# Shaping a minibinder against the S1 domain of ribonuclease R

The target is the S1 motif domain of ribonuclease R from Buchnera aphidicola subsp. Schizaphis graminum: GDVLTGVISNVTSFGFFVRLNQFFIDGLVHIATLIDDYYYFDSIGLKLIGKSSKNTYCLGDTLKVKVISVNLNERKIELSLY

The starting binder has 64 residues in two helices: MSEEELQAEAERYYDRQLELFAELANSGNGRPIIRRLLREARRFMRTVYPEFRRLQRRSRREQQ

Predicted starting complex, target first:
């Protein structure tokens, strides 16, 4: 399908932003879409950490995403992990 | 071009990309849409992006 590669450009308590460098644009992967674990925000390390798995999503990580929706009124691109 | 004009051009680019990403989210075959996204990105890279880099370099010199 239509899988895009991006780099985590910002991490917050509600999710992380992925920069799609080929297109000069960012989208959000909302924390609610990360259903494999309970993730919490480490503001010092700027990462989300899975409580059980210890999996992390850090600034600078490369990952694959899909576009799930675009809210044109709010000018927001919503992404999910592939 | 002025900083205001550059911001306006970047905003127009962002709007075009948002519309194409919206189409991509609703499409069963996204390959033509991805090609359009890449074409628009190349146009941005040729026309607007160099001007932002010029302003960025000027801004750093002024801070020194």
């Amino acid at each position: 399908g239509d899988v895009l590669t991006g780099v985590i450009s910002n991490v917050t308590s509600f999710g992380f932003f992925v920069r799609l460098n080929q297109f000069f644009i960012d989208g959000l992967v909302h924390i609610a879409t990360l259903i494999d674990d309970y993730y919490y925000f480490d503001s010092i390390g700027l990462k989300l950490i899975g409580k059980s798995s210890k999996n992390t999503y850090c600034l600078g990580d490369t990952l694959k995403v899909k576009v799930i929706s675009v809210n044109l009124n709010e000018r927001k691109i919503e992404l999910s992990l592939y | 071009m002025s900083e205001e004009e550059l911001q306006a051009e970047a905003e127009r680019y962002y709007d075009r990309q948002l519309e194409l990403f919206a189409e991509l989210a609703n499409s069963g075959n996204g390959r033509p849409i991805i090609r359009r996204l890449l074409r628009e990105a190349r146009r941005f890279m040729r026309t607007v992006y160099p001007e932002f880099r010029r302003l960025q370099r000027r801004s750093r010199r002024e801070q020194q």

The site combines hydrophobic strand residues, including target Leu20, Ile25, Val67, Val70 and Ile77, with the aromatic pair Phe23 and Phe24 and the charged Asp2 and Arg75. The binder's first helix lies across the strands, and its second meets the aromatic pair. All structures and binding outcomes here come from computation, not measurement. Below, residues belong to the binder unless marked as the target's.

## Around target Arg75 and the aromatic pair

Trial 1 combines Glu11Ile, Arg31Pro and Tyr49Thr. Glu11 grazes target Arg75, Arg31 grazes target Asp2, and Tyr49 rests on target Phe24. How do these swaps compare with the start?

Result: The variant ranks far worse, with no reliable binding pose. Proline may disturb the second helix, or the tyrosine ring may be missed.

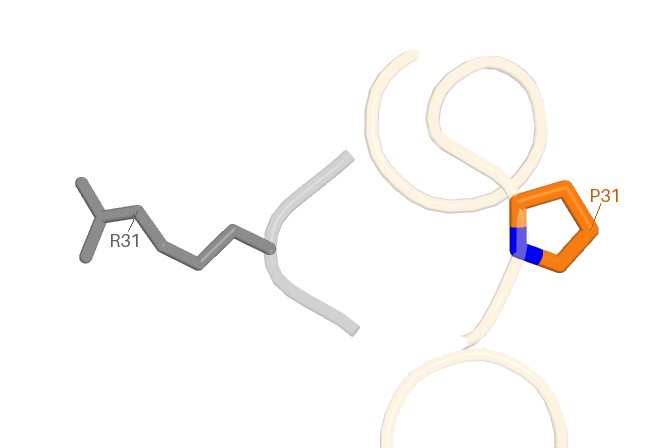
Arg31Pro, overlaid on the earlier pose, with the old side chain gray and the new orange; target residues, blue elsewhere, are too distant to appear. Throughout, dashed lines are the polar contacts of just the one model drawn; only those that persist from model to model count as bonds in the text.

Trial 2 makes the single swap Gln17Met. Gln17 only brushes target Phe23 and Ile25. What happens when its amide gives way to a thioether?

Result: The design ranks better and becomes the best design so far. Met17 packs against both residues, although Leu38 loses contact with target Gln22. A flexible nonpolar chain probably suits this greasy surface better than an amide.

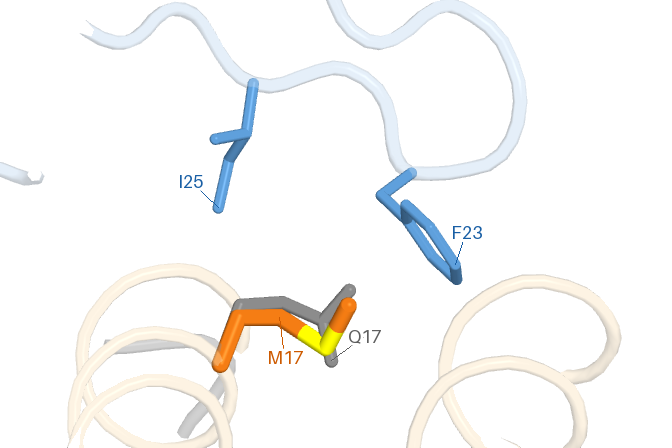
Gln17Met beside target Phe23 and Ile25.

Trial 3 brings Tyr14Trp, Ser27Asn and Gly30Lys. Tyr14 lies against target Ile25 and Arg75 and hydrogen-bonds to the latter's backbone. Ser27, in the loop, has no steady partner, and Gly30 skims target Asp2. How do larger residues fare?

Result: The calculation strongly disfavors them. Lys30 reaches target Asp2, but Trp14 retains only the packing on target Arg75, and Met17 leaves target Ile25. Losing the tyrosine's hydrogen bond and fit is a plausible cause.

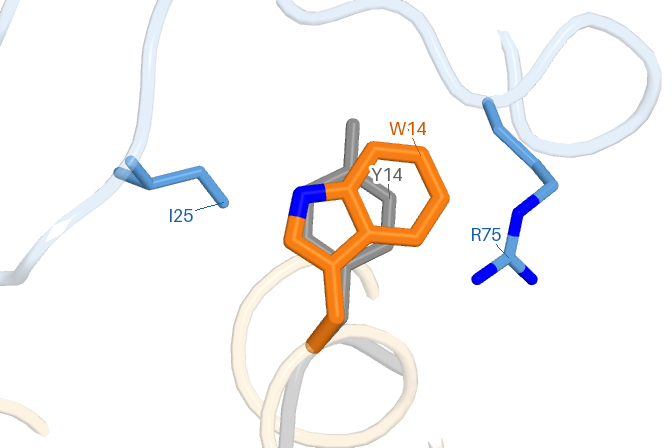
Tyr14Trp with target Ile25 and Arg75.

## The first helix across the strands

Trial 4 joins Leu18Val, Ile34Ser and Phe44Val. Leu18 sits among target Val70, Arg75 and Ile77, while Ile34 meets target Asp2 and Phe44 meets target Phe24. What follows when all three shrink?

Result: The set is predicted to be very damaging, and the binder cannot be placed with confidence. Reduced hydrophobic packing on both helices may be responsible.

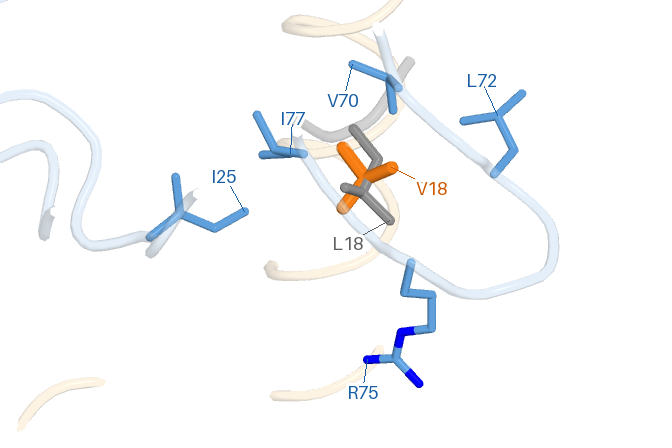
Leu18Val among target Ile25, Val70, Leu72, Arg75 and Ile77.

Trial 5 introduces Ala22Leu, Met45Gly and Arg53Glu. Ala22 touches target Val70, Met45 lies on target Phe24, and Arg53 makes no lasting contact. What comes of adding bulk to one helix and trimming the other?

Result: The combination ranks better, and all three swaps are carried forward. Leu22 spans target Val70 and Leu72, whereas Gly45 hardly reaches target Phe24. Leucine's wider hydrophobic coverage may outweigh that loss, though no trial isolates it.

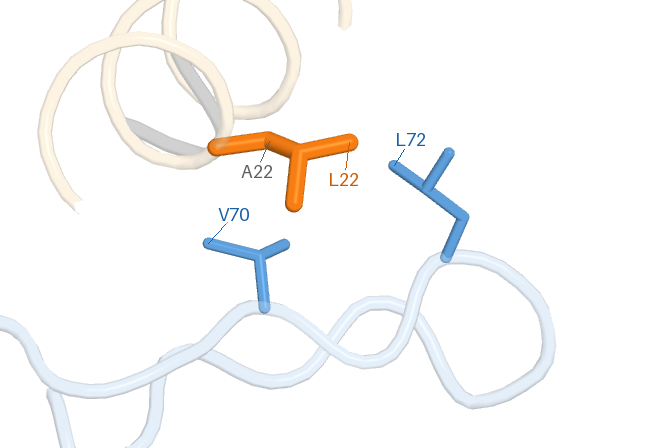
Ala22Leu facing target Val70 and Leu72.

Trial 6 is Leu24Pro alone. Leu24, late in the first helix, makes only glancing contact with target Asp2 and Val67. Does its identity matter?

Result: The variant ranks far worse and has no dependable pose. Proline lacks the backbone amide hydrogen that a helix uses, so the likely harm is to the binder's own shape.

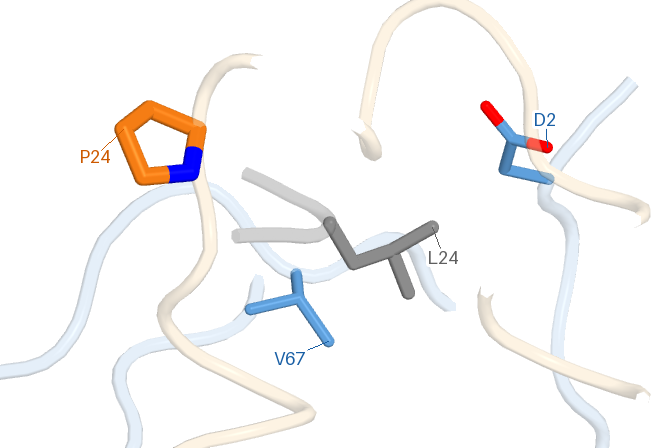
Leu24Pro, overlaid on the earlier pose, near target Asp2 and Val67.

Trial 7 makes the swap Glu11Asp, at a position just within reach of target Arg75. What does shortening the acid do?

Result: It is predicted to be tolerated, ranking about the same, and Glu11 stays. Asp11 touches the arginine just as lightly, which suggests that side-chain length matters little at this edge.

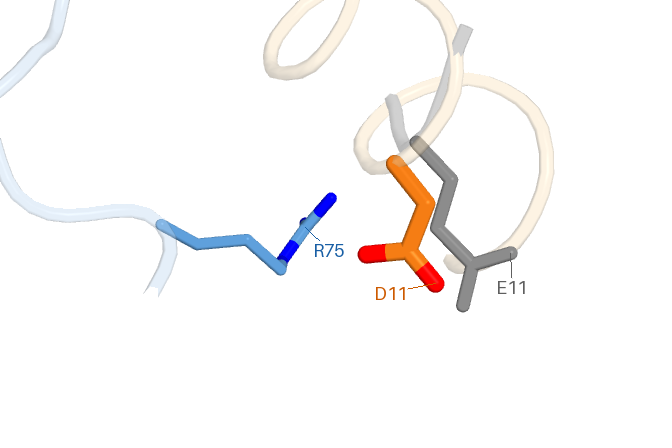
Glu11Asp near target Arg75.

Trial 8 tests Met17Phe. In the best design so far, Met17 leans on target Phe23. How does a ring compare with a flexible chain?

Result: The swap is strongly disfavored by the calculation. Phe17 contacts target Ile25 instead of Phe23. Hydrophobicity alone seems insufficient, perhaps because a rigid ring cannot settle where methionine does.

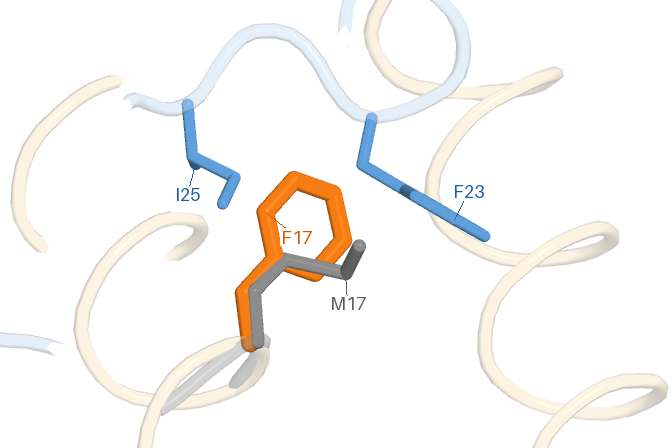
Met17Phe with target Phe23 and Ile25.

## The hydrophobic center

Trial 9 combines Phe21Tyr, Arg31Asn and Leu37Phe. Phe21 nestles among target Leu20, Phe23, Ile25, Val67 and Ile77. Arg31 brushes target Asp2, and Leu37 rests on target Phe23. How does the site respond?

Result: The design ranks far worse, and no convincing pose emerges. Burying a hydroxyl among nonpolar residues could be costly, as could crowding by Phe37.

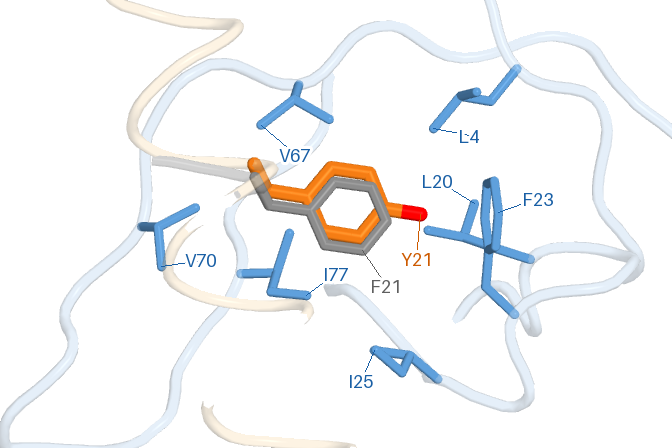
Phe21Tyr amid target Leu20, Phe23, Ile25, Val67 and Ile77.

Trial 10 changes that same central residue alone, with Phe21Ile. Can a branched aliphatic chain stand in for the ring?

Result: The swap is predicted to be very damaging. Ile21 keeps target Ile25, Val67 and Ile77 and adds Val70, but loses Leu20 and Phe23. It appears too short to bridge the patch.

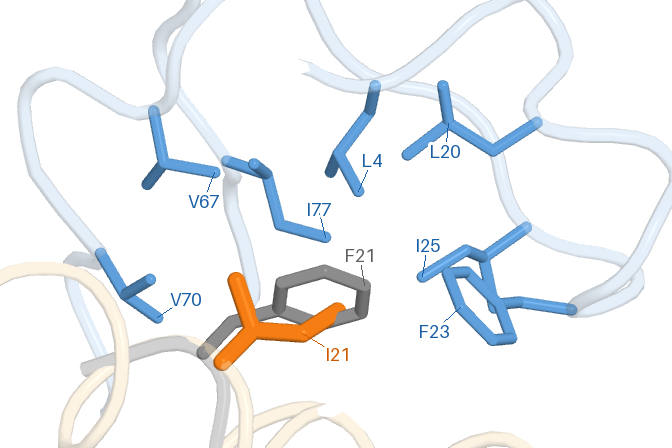
Phe21Ile amid target Leu20, Phe23, Ile25, Val67, Val70 and Ile77.

Trial 11 groups Leu18Asn, Phe21Ile and Arg31Asn. Leu18 covers target Val70, Arg75 and Ile77 beside the central Phe21, while Arg31 skims target Asp2. Does isoleucine behave differently in this company?

Result: This variant also ranks far worse. Ile21 repeats its shifted contacts, Asn18 keeps only target Val70, and Asn31 has no steady partner. Tyr14 gains target Phe24 but loses its packing and hydrogen bond with target Arg75, hinting that Leu18 helps position it.

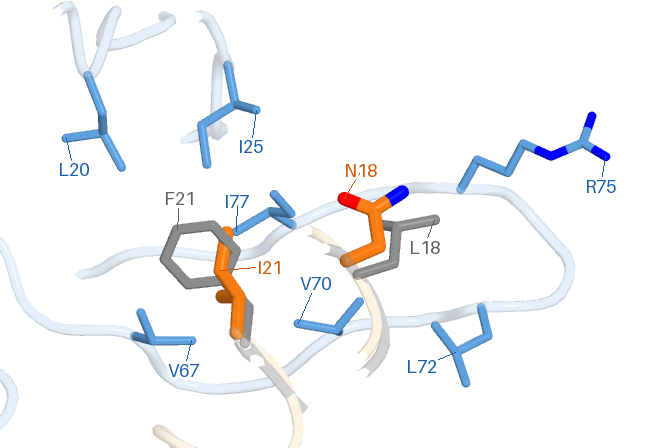
Phe21Ile and Leu18Asn with target Leu20, Ile25, Val67, Val70, Arg75 and Ile77.

Trial 12 brings Glu11Val, Leu18Phe and Leu37Glu. Glu11 grazes target Arg75, Leu18 fits against target Val70, Arg75 and Ile77, and Leu37 covers target Phe23. What does redistributing charge and bulk do?

Result: The calculation disfavors it heavily. Phe18 trades target Val70 for Ile25, Val11 loses touch, and Glu37 scarcely meets target Phe23. Phe21 gains target Leu4, but Tyr14 again loses its hold on target Arg75, which may account for part of the drop.

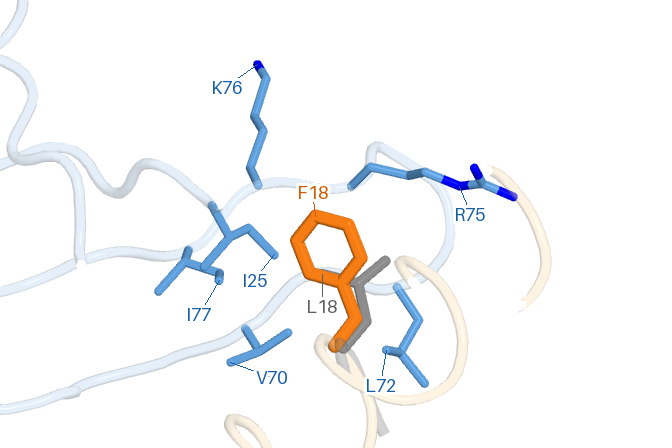
Leu18Phe among target Ile25, Val70, Arg75 and Ile77.

Trial 13 joins Asp15Glu, Phe21Val and Leu24Arg. Asp15 forms a salt bridge with target Arg75, Phe21 fills the hydrophobic center, and Leu24 lightly touches target Asp2 and Val67. Where does this set rank?

Result: It ranks far worse, without a trustworthy pose. Valine is even smaller than isoleucine and probably underfills the center, though the other swaps may contribute.

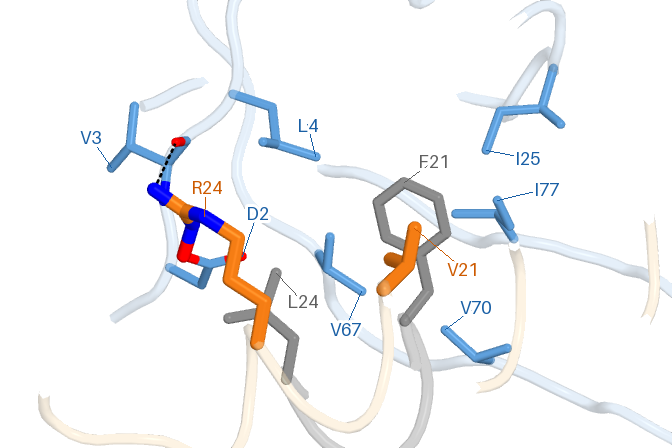
Phe21Val and Leu24Arg with target Asp2, Leu4, Ile25, Val67 and Ile77.

## The target's amino terminus and the surface around its Phe23

Trial 14 alters the second helix with Gly30Tyr, Leu37Ala and Phe44Ile. Gly30 skims target Asp2, while Leu37 and Phe44 lie on target Phe23 and Phe24, respectively. How does one larger side chain balance against two smaller ones?

Result: The design ranks worse. Tyr30 hydrogen-bonds to the backbone of target Gly1 and Val3 and lies against target Gly1, Asp2 and Leu4. Ala37 still meets target Phe23, and Leu24, Ile34 and Leu38 gain packing. However, Ile44 disengages, Phe21 loses target Ile25, and Ala25 loses target Val67. The new contacts apparently do not repay these hydrophobic losses.

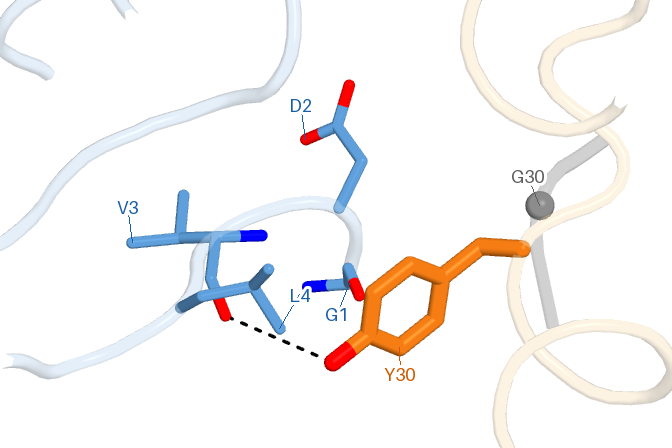
Gly30Tyr beside target Gly1, Asp2, Val3 and Leu4.

Trial 15 is Phe21Trp alone. Phe21 reaches from target Leu20 and Phe23 across to Val67 and Ile77. What does a larger ring system do there?

Result: It is predicted to be severely damaging, leaving the binder's placement uncertain. The indole is probably too bulky for a space that suits phenylalanine.

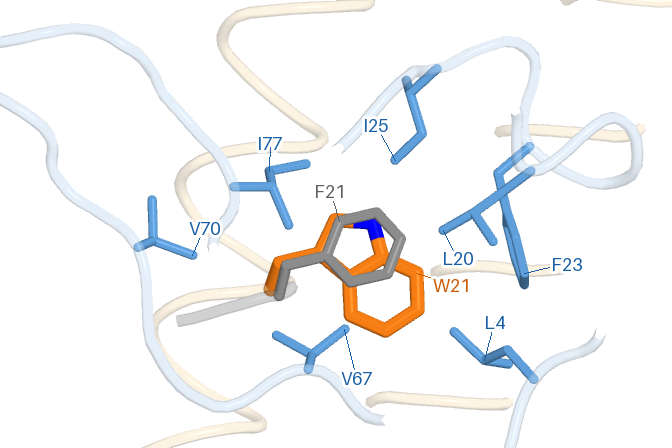
Phe21Trp amid target Leu20, Phe23, Ile25, Val67 and Ile77.

Trial 16 combines Met17Tyr, Gly30Asn and Ala41Phe. Met17 and Ala41 both contact target Phe23 at this stage, and Gly30 brushes target Asp2. How are extra rings received beside the aromatic pair?

Result: The set is strongly disfavored by the calculation, which finds no reliable pose. Crowding around target Phe23 is a reasonable guess, in keeping with Met17Phe.

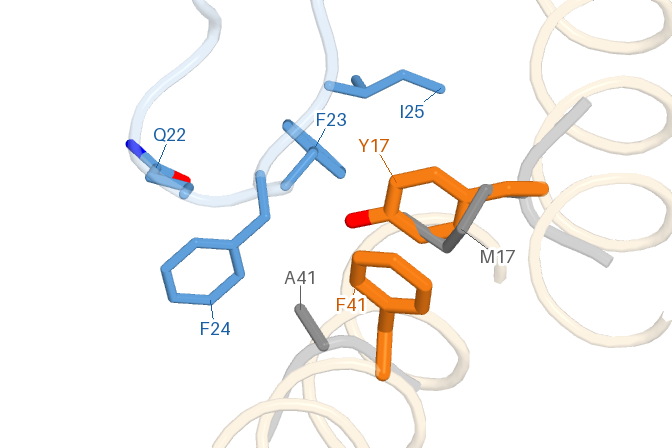
Ala41Phe and Met17Tyr with target Gln22, Phe23, Phe24 and Ile25.

Trial 17 introduces Gly30Tyr, Leu38Glu and Ser59Arg. Gly30 hardly reaches target Asp2, Leu38 now rests on target Phe23, and Ser59 has no steady target contact. How does tyrosine fare alongside two new charges?

Result: The combination is predicted to be advantageous and becomes the best design so far. Tyr30 packs against target Gly1 and Asp2, Glu38 maintains contact with target Phe23, and Arg59 stays unengaged. Tyrosine may help when Leu37 and Phe44 remain in place, but the credit cannot be assigned to one swap.

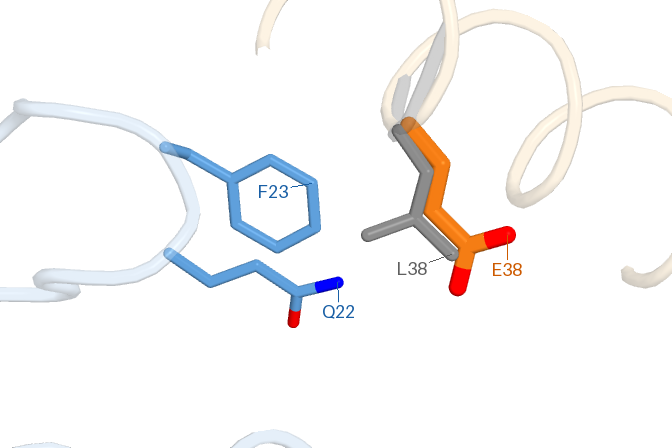
Leu38Glu next to target Gln22 and Phe23.

Trial 18 groups Met17Tyr, Leu37Asn and Tyr49Gly. Met17 and Leu37 flank target Phe23, and Tyr49 lies on target Phe24. What happens when all three change together?

Result: The variant ranks far worse and cannot be confidently positioned. The likely cost is stripping nonpolar cover from the aromatic pair while putting a ring at position 17.

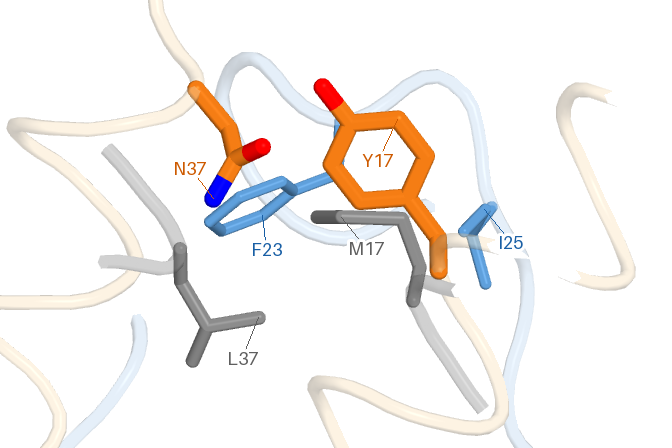
Met17Tyr and Leu37Asn with target Phe23 and Ile25.

## The whole interface

The best design overall comes from trial 17 and carries Gln17Met, Ala22Leu, Gly30Tyr, Leu38Glu, Met45Gly, Arg53Glu and Ser59Arg. It ranks far better than the start, and its interface is predicted with confidence.

Its sequence is: MSEEELQAEAERYYDRMLELFLELANSGNYRPIIRRLEREARRFGRTVYPEFERLQRRRRREQQ

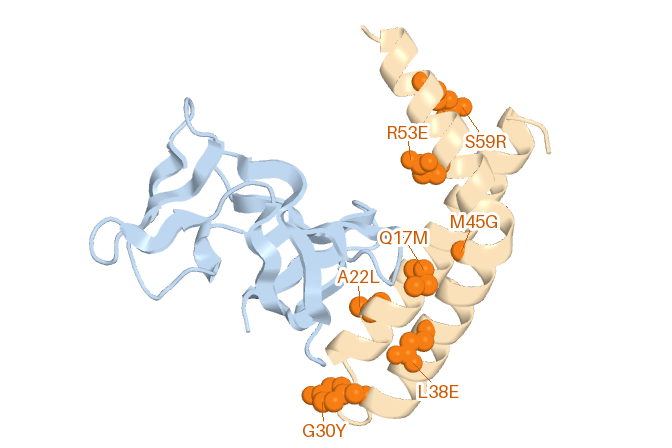
The final complex, with the target pale blue, the binder pale orange, and side chains that differ from the start as orange spheres.

What does this target want from a binder? The predictions favor a first helix with closely fitted hydrophobic side chains. Single swaps give the firmest evidence, supporting phenylalanine at 21 in the center and flexible methionine at 17 beside target Phe23. Contacts and grouped swaps also point to leucines at 18 and 22 around target Val70, with Tyr14 and Asp15 holding target Arg75 by a backbone hydrogen bond and a salt bridge.

On the second helix, the predictions more tentatively favor keeping Leu37, a small Ala41, and aromatic Phe44 and Tyr49 around target Phe23 and Phe24, with Tyr30 at the target's amino terminus. They disfavor proline within the helices, rings at 17, smaller, larger or more polar residues at 21, and rim contacts gained at the expense of central packing.